# A two-helix minibinder against a bacterial RES domain protein

A tryptophan on a strand near the N terminus marks one end of the site on this target, a bacterial RES domain-containing protein. From there the surface runs across a helix rich in alanine and leucine to a loop bearing both hydrophobic residues and glutamates.

The target sequence, possibly one domain of the protein: MTVSVWRIASETPDYTAEGLGGKGAEITGGRWNRPGMPMVYSATNIALAALETVVHLNAGALPLNRLLVRIDIPDDVWFMRTNGDVNLLAVGWDVLPAGKVSLDIGDGWLRSNRTALFEVPSAIVPEETNVLINPRHADAGRITAVKTRRWTYDGRLTFGVALASRGGKK

The starting binder, 65 residues long: GDDDLKKAKEKLVKIVKEFFKKDEEWWREYLEEQGEKGIFTEEQKREKVRSHRRTVRLFVKKIRQ

The structures and shifts in binding described here all came from computation rather than measurement. At each step a script made one or two changes to the parent sequence, meaning the best design up to that point.

## The strand face around target W6

The first step was Y30R/T41I, and the predicted binding call was a large loss. On binder helix 1, Y30 had rested against target W6 and T148 and hydrogen-bonded to target R70, while T41 in the binder's loop only grazed target M1. The variant could not be placed reliably on the target. Trading an aromatic ring for a positive charge beside R70 seems the likelier cause, although the two changes were not separated.

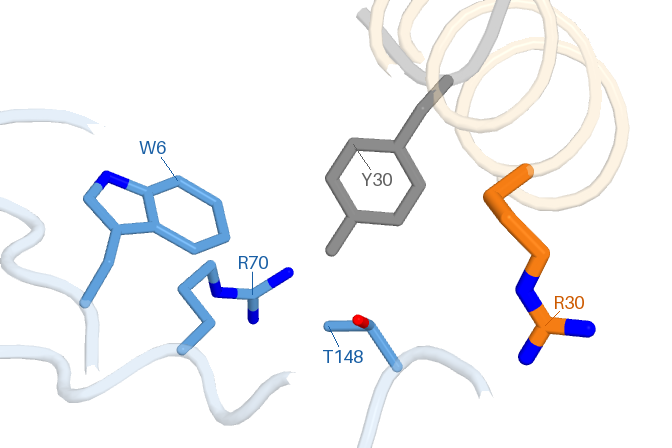
Y30R overlaid on the parent's pose near target W6, R70 and T148, with the old side chain gray, the new one orange and target residues blue. These views use one predicted model apiece and draw its polar contacts as dashes; the description keeps to bonds found in a majority of the models.

Next to be evaluated was K48H/H52F, which was predicted to bind more tightly than the parent sequence. Both positions lie on binder helix 2. K48 had only brushed target S4, whereas H48 lay against target W6, and F52 kept the histidine's contact with target A47 while adding I46. Binder F40 also reached W6, though binder S51 lost its hydrogen bond to target N45 and binder K62 its packing on target I124. Better coverage of the hydrophobic surface around W6 and I46 may explain the gain, which belongs to the pair. Both changes were carried forward.

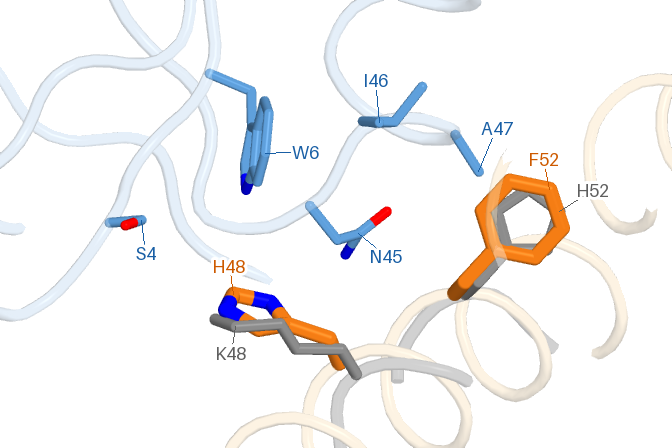
K48H and H52F with target S4, W6, N45, I46 and A47.

## The hydrophobic centre and its charged edges

The Q44M/F59M variant was compared with this new parent, and its computed binding was far worse. Binder Q44 had hydrogen-bonded to the backbone of target T2, and binder F59 had sat among target L51, I124, V125 and V161. No dependable pose emerged. Methionine lacks both the amide of glutamine and the rigid face of phenylalanine, so either change could have been responsible.

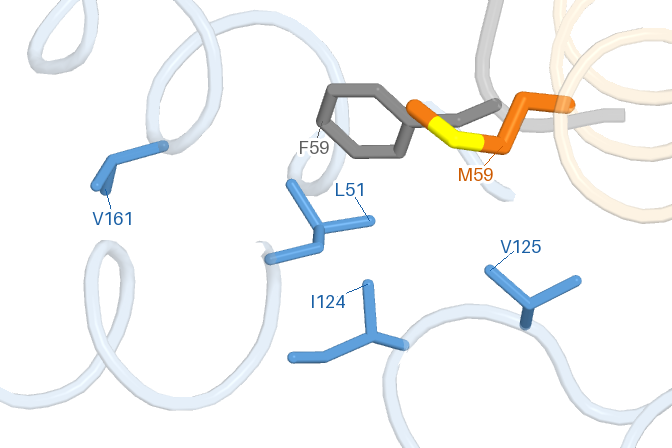
F59M among target L51, I124, V125 and V161.

For E18Y/F19W, the prediction was a large loss of binding. On binder helix 1, E18 had formed a salt bridge with target R156, and F19 had nestled against target W151, Y153, D154 and L157. The variant's placement was uncertain. Tyrosine removes the charge and tryptophan may be too large for that space, but their effects could not be told apart.

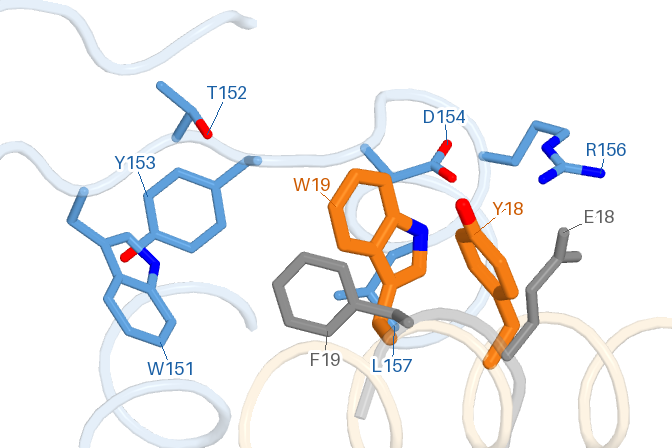
E18Y and F19W overlaid on the parent's pose beside target W151, Y153, D154, R156 and L157.

The following step examined R54N/L58A and gave a binder modelled as looser than the parent sequence. Binder R54 had lain along target E128 in a salt bridge, and binder L58 had covered target V125, E127 and E128. Afterwards N54 scarcely reached E128, and A58 only skimmed V125 and E127. This target loop probably needs longer side chains opposite it, whether for charge pairing, burial or both.

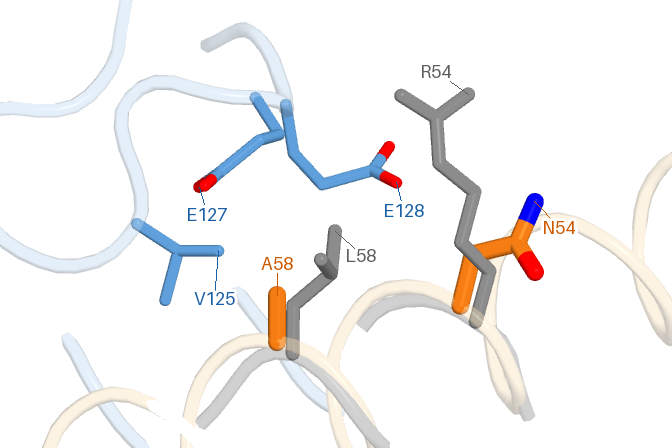
R54N and L58A opposite target V125, E127 and E128.

## Around target N45, I46 and A47

When W27Q was set against the parent sequence, its predicted binding was better. The tryptophan on binder helix 1 had contacted target W6 and I46, and glutamine kept only I46. Around it, however, binder H48 gained a hydrogen bond to W6 and packing against target S4, while binder F40 came to rest on target R70. Removing the bulky indole may have let these neighbours settle closer. W27Q joined K48H/H52F in the parent sequence.

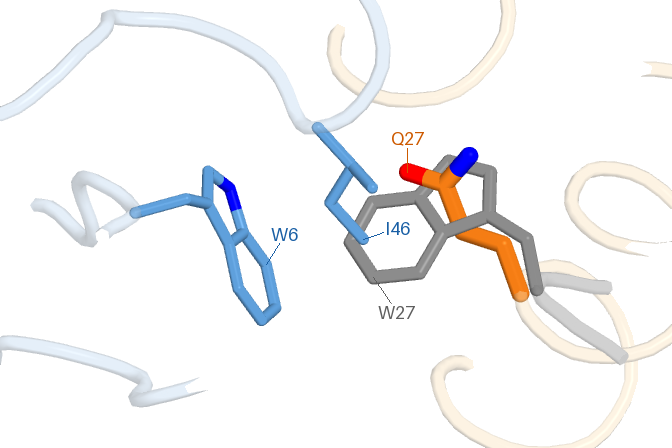
W27Q beside target W6 and I46.

The computed call on Q27E/I39M was a large loss. Binder E27 still touched target I46, and in the binder's loop M39 leaned on target R70, which isoleucine had hardly reached. Binder F40, though, came away from both target W6 and R70. A carboxylate may be costly beside the nonpolar I46, or methionine may have displaced F40; this step could not distinguish the two.

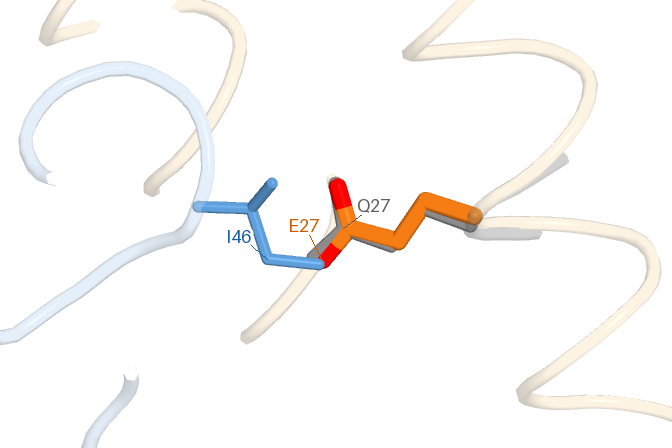
Q27E next to target I46.

With H48S/T55D under evaluation, the expected result was a much looser binder than the parent sequence, with no well-defined pose. Serine could hardly replace the ring of binder H48 against target S4 and W6. Binder T55 had hydrogen-bonded to target N45 and E128 while fitting against A47, L48 and E128. Aspartate there would sacrifice a methyl group and put a negative charge beside a glutamate, so both changes were plausible causes.

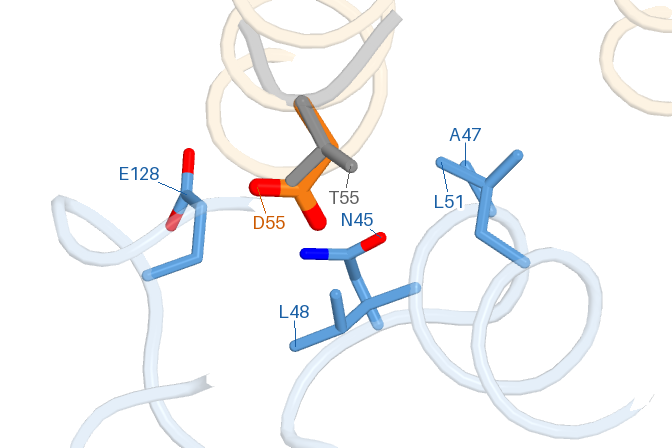
T55D overlaid on the parent's pose among target N45, A47, L48, L51 and E128.

The F52V variant was judged about equivalent to the parent sequence in predicted binding. Valine kept target A47 and exchanged I46 for N45. Binder H48 picked up target N45 and I46 while giving up S4 and the hydrogen bond to W6, and binder W26 lost target T148. The histidine may have compensated by covering surface that the phenyl ring had vacated. The parent kept F52.

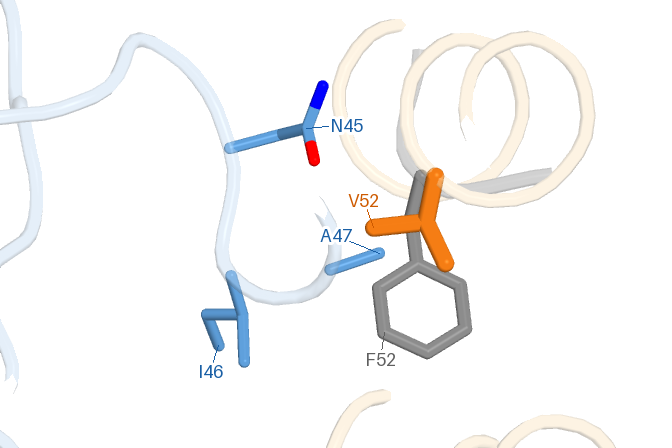
F52V with target N45, I46 and A47.

For V56M, the binding prediction was a loss. On binder helix 2, V56 had made only glancing contact with target A47, and methionine found no consistent partner on the target. Binder T41 gained a contact with target M1, but these small differences do not explain the result.

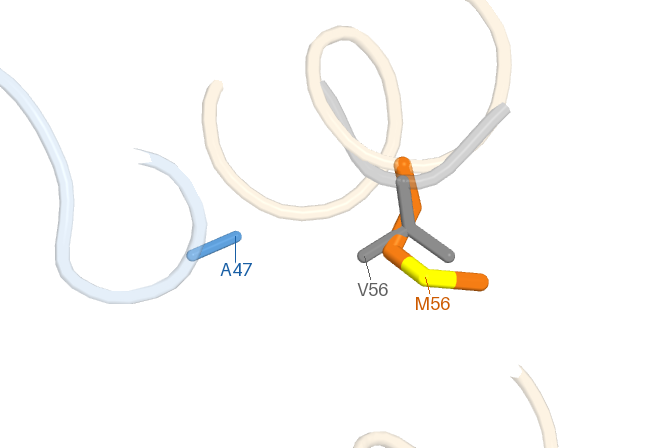
V56M near target A47.

Then came F52W, giving a binder predicted to hold the target more loosely than the parent sequence did. Tryptophan met target N45 in place of I46 and A47. Binder H48 also lost its hydrogen bond to target W6, and binder R54 its packing against target E128. The larger ring apparently could not occupy the hydrophobic seat that phenylalanine had used.

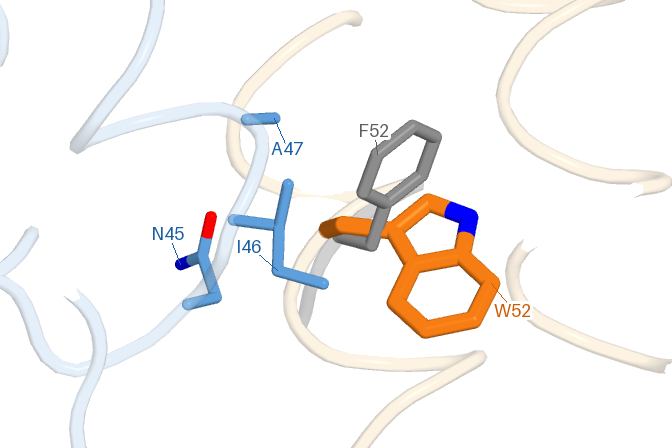
F52W with target N45, I46 and A47.

## The surface under binder helix 1

Weighed against the parent sequence, F20S had far worse computed binding. Binder F20 had covered A47, A50 and L51 on the target helix, and with serine the binder had no convincing placement. The small alanines leave room for a substantial nonpolar partner, a role that a short hydroxyl side chain presumably could not fill.

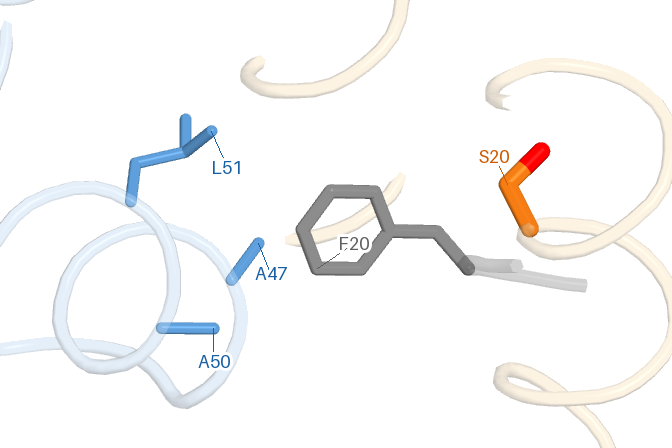
F20S overlaid on the parent's pose against target A47, A50 and L51.

The modelled call for I15Y was essentially no change in binding. Binder I15 had contacted target R156 and L157; tyrosine kept only R156, and binder D23 lost its packing on target W151. An aromatic ring against arginine may have made up the difference. The change was not carried forward.

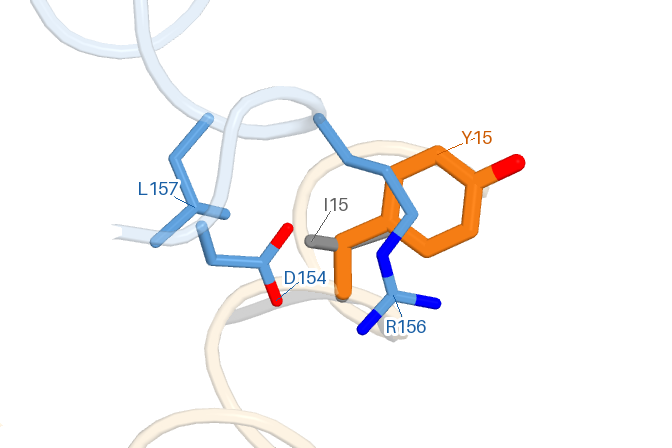
I15Y beside target D154, R156 and L157.

Evaluating F20M gave a binder expected to be about as tight as the parent sequence. Methionine covered the same target residues, A47, A50 and L51. Binder F59 added target V55, while binder F40 lost target R70 and binder H48 lost target S4 and its hydrogen bond to W6. Taken with the serine result, this suggests that position 20 needs hydrophobic bulk but can do without a ring. F20 stayed in the parent.

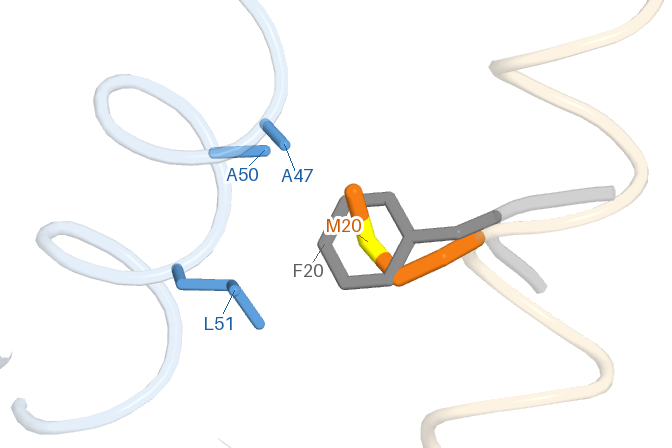
F20M against target A47, A50 and L51.

## The contacts of the binder's loop and C-terminal end

The F40N variant was compared with the parent sequence, and its predicted binding was far worse. From the binder's loop, F40 had spanned target S4, W6 and R70. Asparagine made no lasting contact, and binder S51 also slipped off target N45. Since this change came alone, it argues that the ring anchors the loop to the strand face in a way a small amide cannot.

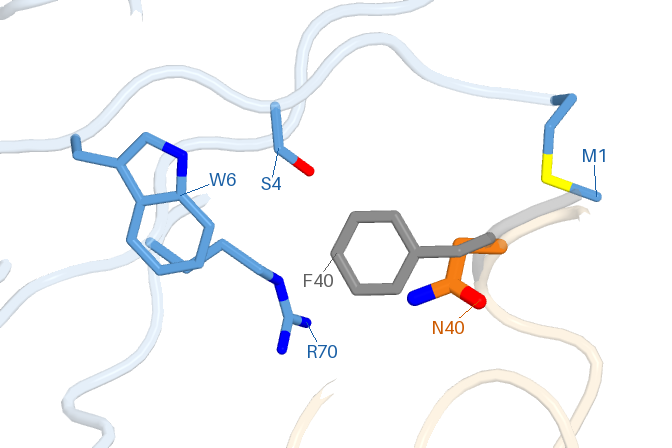
F40N with target M1, S4, W6 and R70.

For F59Y, the computed verdict was a large loss of binding, and no reliable pose was found. Tyrosine adds only a hydroxyl, but binder F59 had been surrounded by target L51, I124, V125 and V161, whose side chains cannot hydrogen-bond. Crowding or burial of an unpaired polar group is the likely cost. The earlier methionine result was also consistent with a selective pocket, although that change came with Q44M.

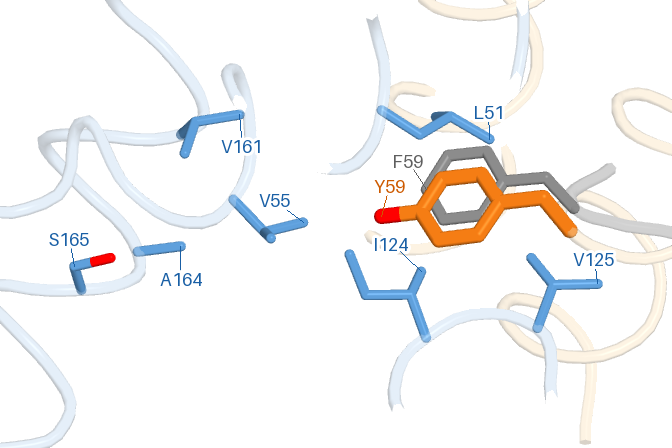
F59Y among target L51, V55, I124, V125, V161, A164 and S165.

## The target's tail and central helix

The step that tested K9Q produced a binder predicted to be about as tight as the parent sequence. Neither lysine nor glutamine at this position, early in binder helix 1, kept in contact with the target, which probably explains the indifference. K9 was retained.

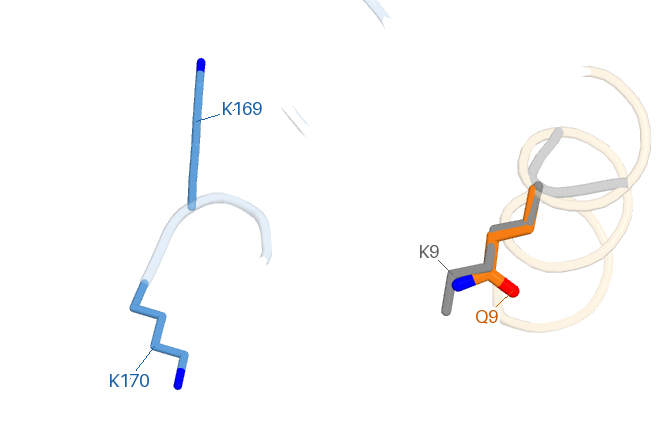
K9Q with target K169 and K170.

Set against the parent sequence, F52I was judged worse in modelled binding. Like valine, isoleucine touched target N45 and A47, and binder H48 gained target I46 at the expense of S4 and the W6 hydrogen bond. Binder T41 also reached target M1. Binder R54 lost its packing on target E128, as it had with tryptophan but not valine. That may matter, but the contacts do not clearly explain why two such similar branched residues differed.

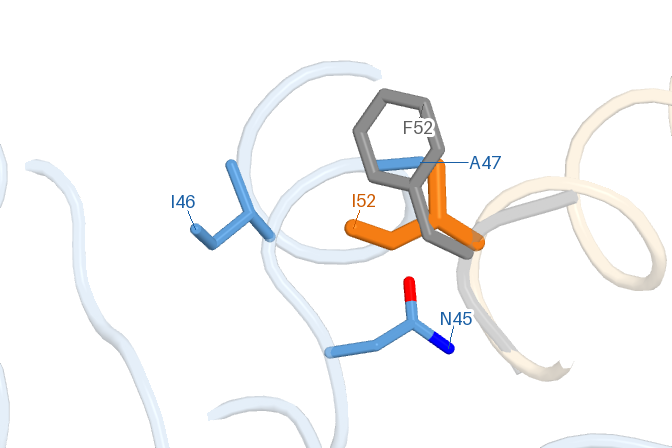
F52I with target N45, I46 and A47.

## The interface as a whole

The best design carried W27Q/K48H/H52F. It was predicted to bind far better than the starting design, and its interface was modelled with confidence.

Its sequence: GDDDLKKAKEKLVKIVKEFFKKDEEWQREYLEEQGEKGIFTEEQKREHVRSFRRTVRLFVKKIRQ

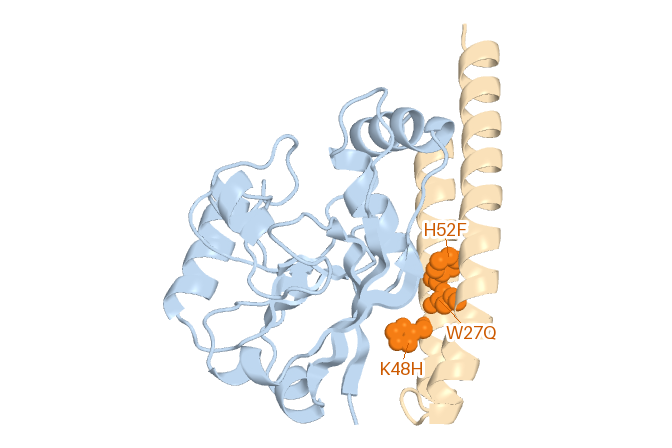
The final complex, with the target pale blue, the binder pale orange and the side chains changed by W27Q/K48H/H52F as orange spheres.

The predictions favor a binder built around nonpolar anchors: phenylalanine at 40 over target S4, W6 and R70, phenylalanine or methionine at 20 over target A47, A50 and L51, and phenylalanine at 59 among target L51, I124, V125 and V161. Around target W6 and I46 they favor glutamine over tryptophan at binder position 27, and histidine at 48 together with phenylalanine or valine at 52. On the weaker evidence of paired changes, they also favor keeping the binder's aromatic F19 and Y30, its hydrogen-bonding Q44 and T55, its hydrophobic L58, and the salt bridges from E18 and R54. Binder positions 9 and 15 each tolerated the one alternative tried.

The predictions argue against polar groups at the anchors, even the single hydroxyl of tyrosine at 59, and against tryptophan or isoleucine at 52 and methionine at 56. More tentatively, they discourage an acid beside target I46 and a like charge facing target R70 or E128.